The target was a carboxypeptidase regulatory-like domain-containing protein from Streptomyces.

Target sequence: MRPSTPGPGSRSPSTTTWSPGRPEVAHGDHSVHLITGVVEDTTTGRPVPEASVYLTAGPGPYPDIAAFSGADGSFTLSVRGAGVYTLQCRTPDDRTGEATVTAQGDSPTRVRLRV

Starting minibinder sequence: QRLIEPDDAFYDQVDKLTKRQVIENIARLMGERLGVSKRDLRRVRRRLRRMSIEEVRETLYELARYINALILAQ

Modelled complex:
């Protein structure tokens, strides 16, 4: 019985916008957990823009989609599950950084990546 | 190899990206997961730049499904 399933007809405006080719997911209305932070140059203390930031380890499935730091060095990564994640970043001039963070609860988790 | 699960976190992450950043993710995945050469990736980037952001996002979704299918076939 289709009408008794709230998922297909009750999408949250903030979490989904259907696009052609996007597969349907089988889950309820569920918030993602955010990992936020900054990429900083260790020598100068300045933010590093345009760095790619991605997960290299974590519990269970996680998106393998890199974020990018903005002009202020900030970035946001989205994950579904609680646990310990390892992040790496790579700057346009090929410097790298790594950090480990514990994602838990409903609050965004904050981290610094130093290069 | 880890699956690229198309869940709420995946779509939320993609929605934050500019077209250029989605293209860079496509190129990275093609290079790292499929072994596409840097020379060929240059052509891929050029082609993707002519597309709309919606078409580029669709390409990323298709790439993720293709990579997952390869992993599951092992």

Every structure and every verdict on binding here came from computation, not from experiment.

The first mutant, I4→L + R28→N, ranked far worse than the starting design. Both binder residues had engaged target D64: I4 lay against it, while R28, in helix 2, formed a salt bridge and hydrogen-bonded to its backbone. The binder now adopted a different pose, with L4 lacking a steady partner and N28 meeting target S52 and Y54. Losing the hold on D64 probably mattered, though the two substitutions could not be judged separately.

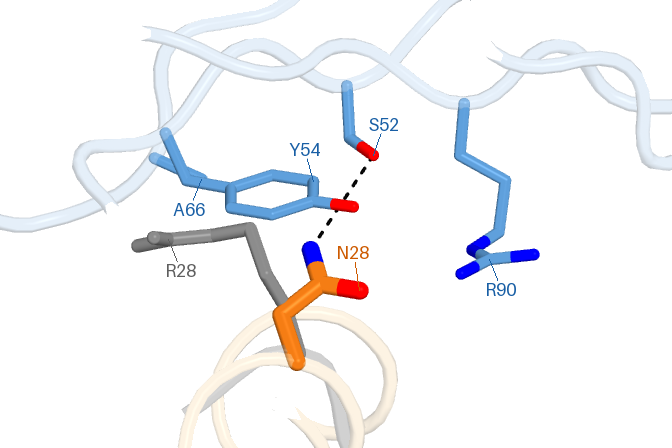
R28→N near target S52, Y54 and A66, with the old binder overlaid on the new pose, the old side chain gray, the new one orange and target residues blue. In every panel, a dashed line is a polar contact in that particular model; the text goes by what most predictions agree on, which may be fewer bonds.

A9→Y, in helix 1, was predicted to impair binding. The alanine had nestled among target P63, S78, V79 and R80. Tyrosine reached target V32 but gave up V79, and as the pose shifted, binder F10 and Q13 also lost contacts. The rigid ring may have been too bulky to fit without displacing the helix.

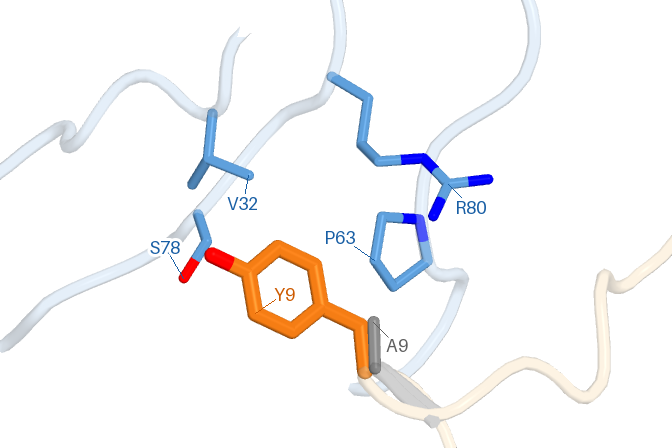
A9→Y among target V32, P63, S78 and R80, with the old binder overlaid on the new pose.

With F10→I, predicted binding was weaker. The phenylalanine had spanned target P63 and I65, whereas isoleucine reached only I65. The binder shifted, and a new salt bridge from its E5 to target R80 did not compensate. This nonpolar stretch of loop seemed to prefer a broad ring to a shorter, branched side chain.

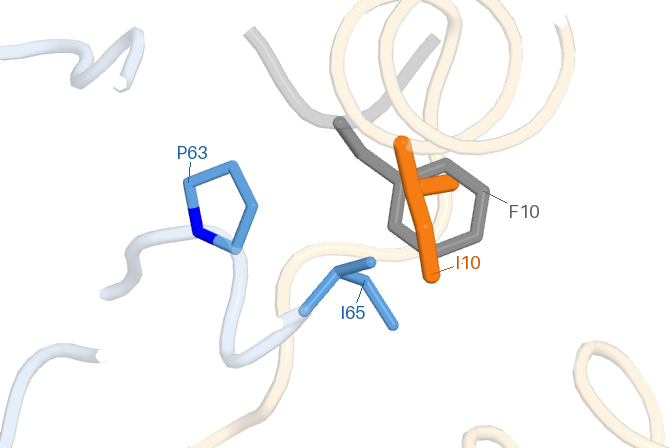
F10→I beside target P63 and I65.

D15→Y was predicted to be very damaging. The aspartate, in helix 1, had formed a salt bridge with target R22. Tyrosine found no lasting contact, and the binder settled into a different pose. Either the lost charge or the added bulk could have been responsible.

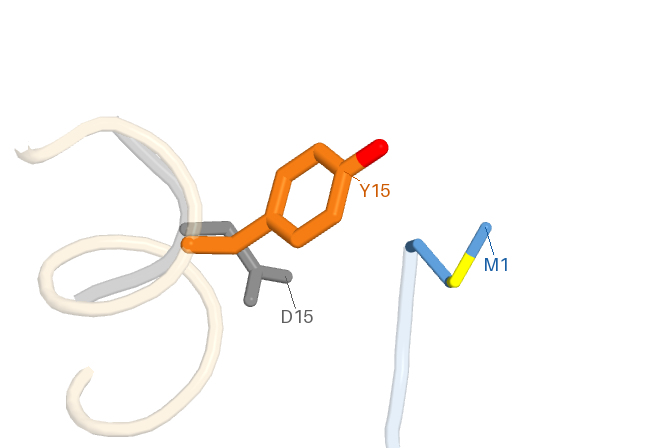
D15→Y with target M1, the old binder overlaid on the new pose.

The Q13→R mutant ranked worse. Glutamine had rested against target I65 and L77 while hydrogen-bonding to the backbone of strand residues T76 and S78. Arginine kept the S78 bond and added one to the I65 backbone, but left T76 and L77 as the pose shifted. The shorter amide probably matched the strand's backbone geometry better.

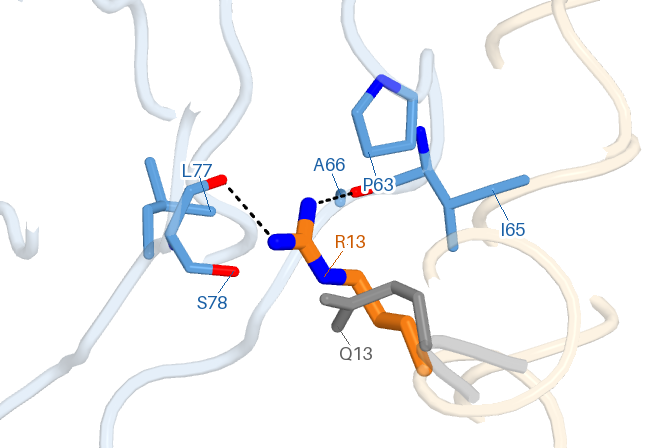
Q13→R near target I65, L77 and S78, with the old binder overlaid on the new pose.

A9→E + D15→R was expected to hurt. Glutamate traded alanine's packing for a hydrogen bond to target S78, and reversing the charge at binder position 15 removed the salt bridge to target R22. The pose shifted too. Either loss was a plausible cause, and neither substitution was tested alone.

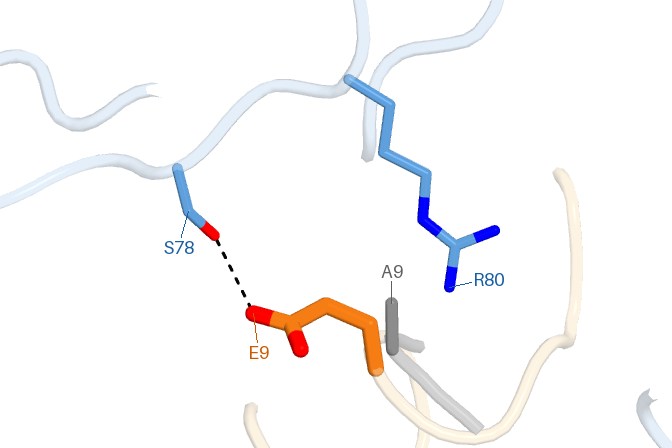
A9→E beside target S78 and R80, with the old binder overlaid on the new pose.

For Q21→R + R28→L, both in helix 2, predicted binding was weaker. R21 stayed against target F68 and gained a salt bridge to E50. L28 lay against target Y54 but could not replace arginine's polar bonds to D64. The shifted pose also brought binder R45 near target R90, so charge repulsion may have added to the cost.

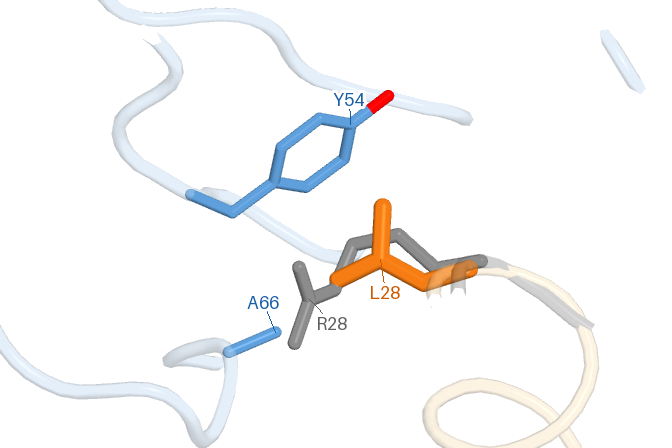
R28→L near target Y54 and A66, with the old binder overlaid on the new pose.

Q13→L was predicted to impair binding. Leucine kept the contact with target I65, but lost L77 and the hydrogen bonds to the T76 and S78 backbone, which its nonpolar side chain cannot make. Together with the arginine result, this suggested that both the length and the polarity of glutamine suited the starting pose.

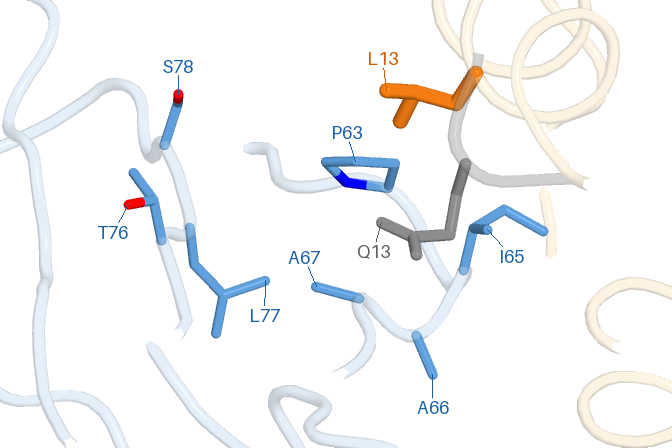
Q13→L among target I65, T76, L77 and S78.

L60→D + Y61→F, in helix 4, ranked far worse. Binder L60 had leaned on target I65, while Y61 only grazed target G21. The mutant could not be placed reliably, so it offered no new contacts to interpret. Putting a carboxylate against a hydrophobic side chain seemed the likelier problem, although the pair left that unproven.

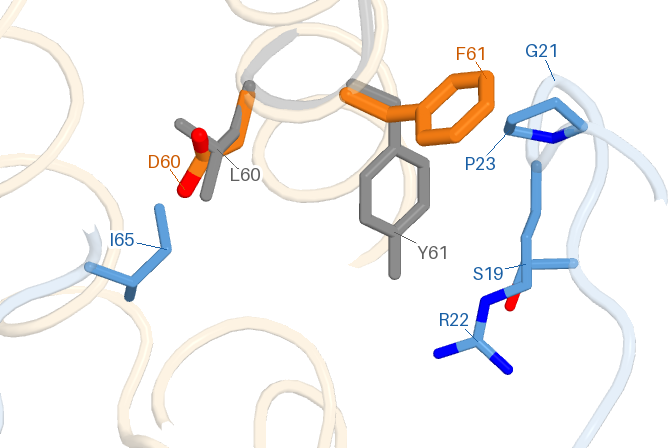
L60→D + Y61→F overlaid on the earlier pose, near target G21, R22, P23 and I65.

E62→A, also in helix 4, was predicted to improve binding and became the best design so far. Neither the glutamate nor the alanine made steady contact with the target, so the contacts did not explain the gain. Alanine's strong preference for helices may have helped indirectly.

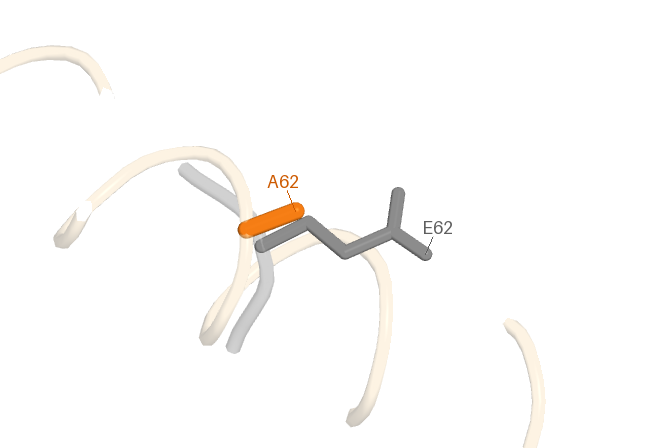
E62→A, with no target residue close enough to be drawn.

Added to that design, D15→N ranked worse. In this background binder D15 no longer held its salt bridge to target R22, and asparagine had no consistent partner either. The pose shifted, but no direct contact accounted for the decline.

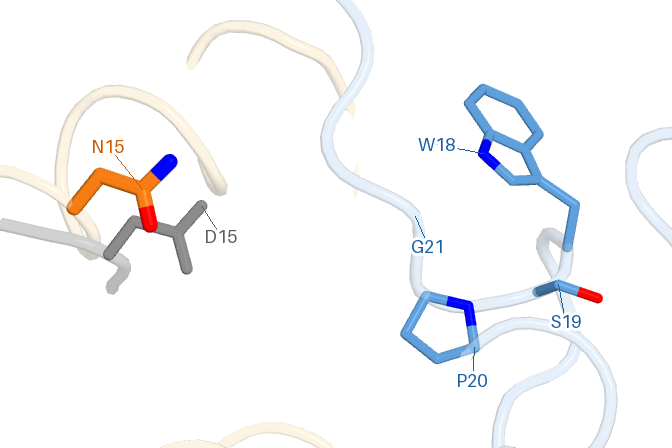
D15→N near target W18, S19, P20 and G21.

A9→L was predicted to be tolerated, ranking about level with the best design so far, and was not kept. Leucine preserved alanine's contacts with target P63, S78, V79 and R80 and extended to V32. In the shifted pose, binder L17, R20 and R28 picked up target F68, E50 and Y54, respectively, while binder D12 let go of target V32 and S78. Gains and losses apparently balanced.

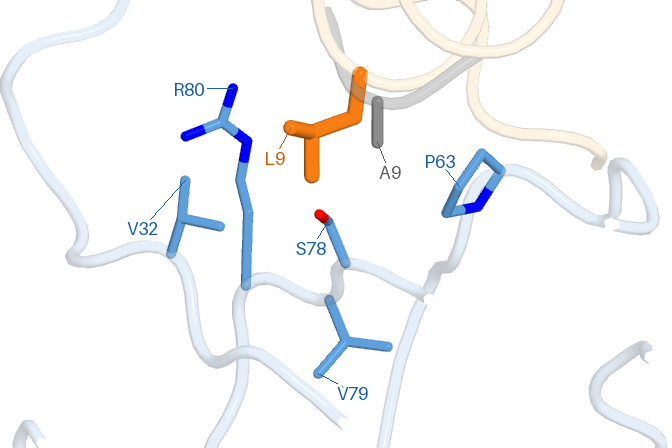
A9→L among target V32, P63, S78, V79 and R80.

The combination A9→L + D15→N ranked better, and both substitutions joined E62→A in the best design so far. L9 made the same contacts as in the single mutant, and N15 still had no steady partner. Binder D12 again disengaged and R28 again met target Y54, but this time binder D8 formed a salt bridge with target R80. That bridge may have tipped the balance. Since neither substitution had helped alone, the gain belonged to the pair.

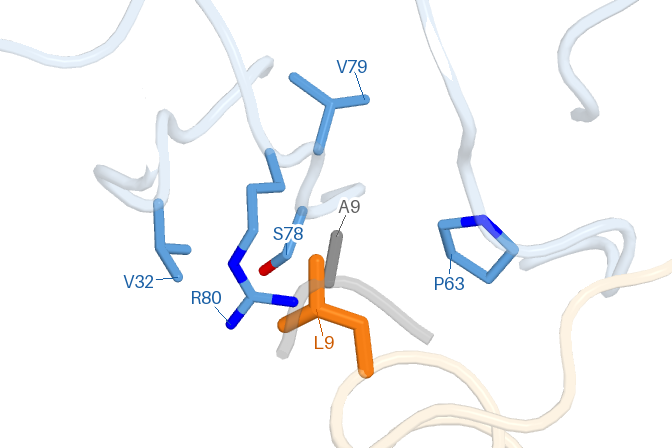
A9→L in the double mutant, with target V32, P63, S78, V79 and R80.

With L17→M, in the loop after helix 1, predicted binding was much weaker. Leucine had only brushed target I65, A66 and F68. Methionine settled against I65, the pose shifted, and binder Q13 lost its own contact with I65 while gaining a hydrogen bond to the target S78 backbone. The longer side chain may have crowded Q13, though these modest changes hardly explained so large a drop.

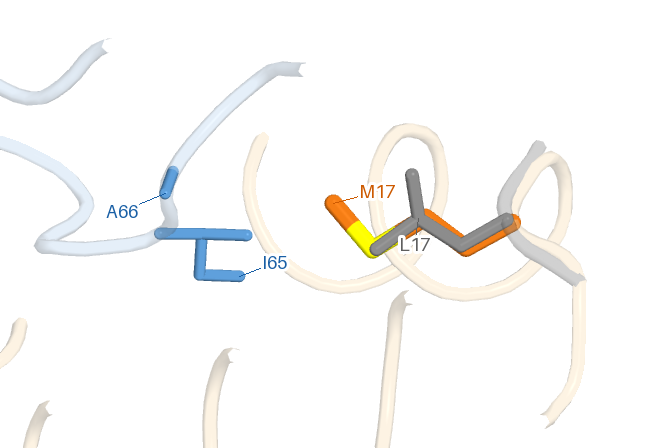
L17→M beside target I65 and A66, with the old binder overlaid on the new pose.

P6→I + E32→Q was predicted to be advantageous and was carried forward. Binder position 6 had no stable target contact before or after, and position 32 merely skimmed target Y54 in both forms. The differences lay elsewhere: binder R2 came against target G60 and hydrogen-bonded to the G58 and G60 backbone, while binder L9 lost target P63. Removing the proline might have let the N-terminal loop settle better, but neither substitution was isolated.

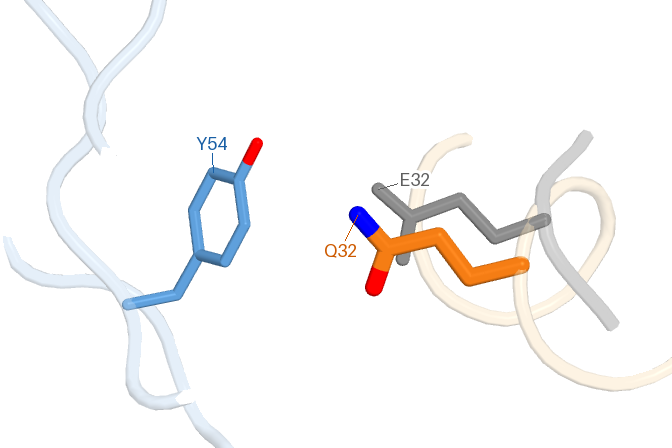
E32→Q beside target Y54.

L3→I + Q32→K left predicted binding essentially unchanged, so the best design so far stood. Leucine had rested on target P61, whereas isoleucine only lightly touched P61 and Y62. Lysine exchanged a glancing contact with target Y54 for equally faint ones with L55 and T56. Both binder positions seemed peripheral enough to accept these substitutions.

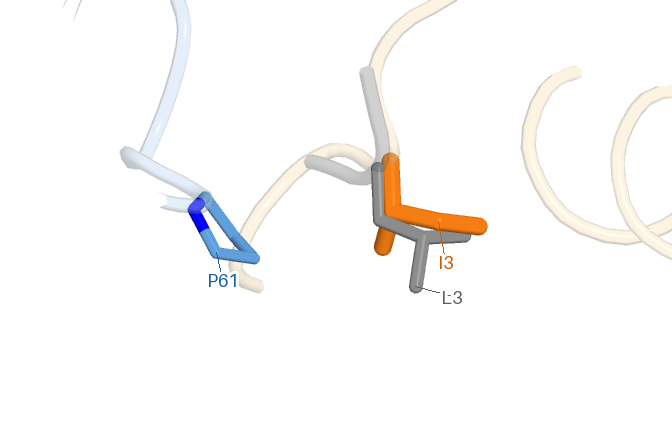
L3→I beside target P61.

L3→E + I4→W was expected to hurt. E3 traded leucine's packing against target P61 for a backbone-to-backbone hydrogen bond with Y62, and W4 kept isoleucine's contact with target D64 but lost P63. Binder R2 also released target G58 and G60. Although binder L9 and Q13 gained contacts, the disturbance of the N-terminal loop probably outweighed them.

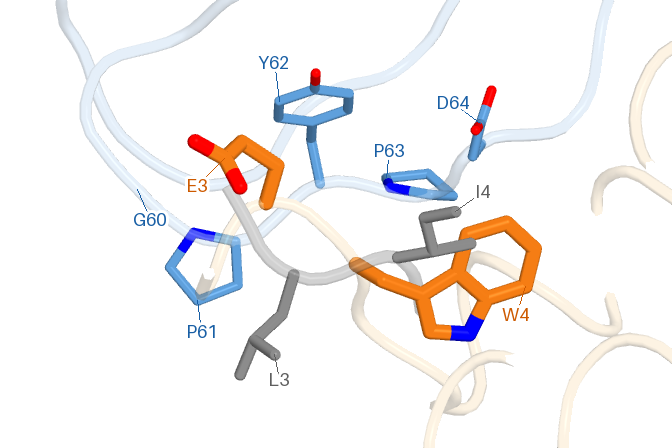
L3→E + I4→W along target G60, P61, Y62, P63 and D64.

The best design overall carried P6→I + A9→L + D15→N + E32→Q + E62→A. It ranked far better than the start, and its interface was predicted with confidence.

Final sequence: QRLIEIDDLFYDQVNKLTKRQVIENIARLMGQRLGVSKRDLRRVRRRLRRMSIEEVRETLYALARYINALILAQ

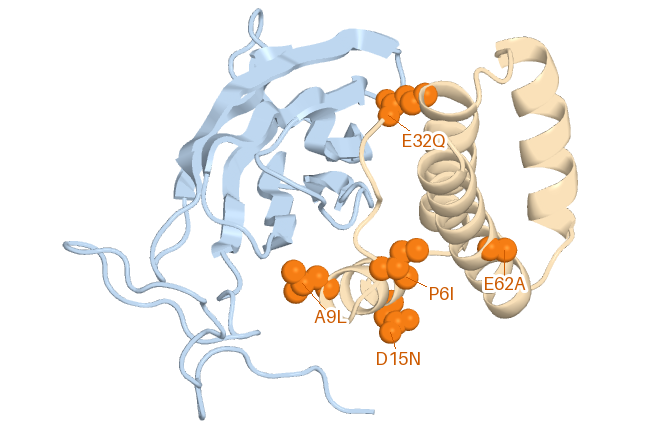
The final complex, with the target pale blue, the binder pale orange and side chains that differ from the start as orange spheres.

The predictions favored a binder that covered the target's G58 to A66 loop with nonpolar side chains and secured it with polar ones. Binder F10, Q13, V14, N25 and L60 gathered around target I65, while binder L17, Q21 and E24 met target F68. Binder R28 and R33 supplied positive charge for target D64, and binder E5, D7 and D8 supplied negative charge for target R80. The target backbone was engaged by binder R2 at G58 and G60, and by binder N25 at A66.

Among the side chains tried, the predictions preferred an aromatic ring at binder position 10, glutamine at 13 and leucine rather than methionine at 17. Position 9 suited alanine or leucine, with leucine helping only alongside N15. Tyrosine at 9 or 15 was best avoided. So, on the less certain evidence of paired substitutions, were replacing I4, removing the arginine at 28 and putting a negative charge at 9 or 60.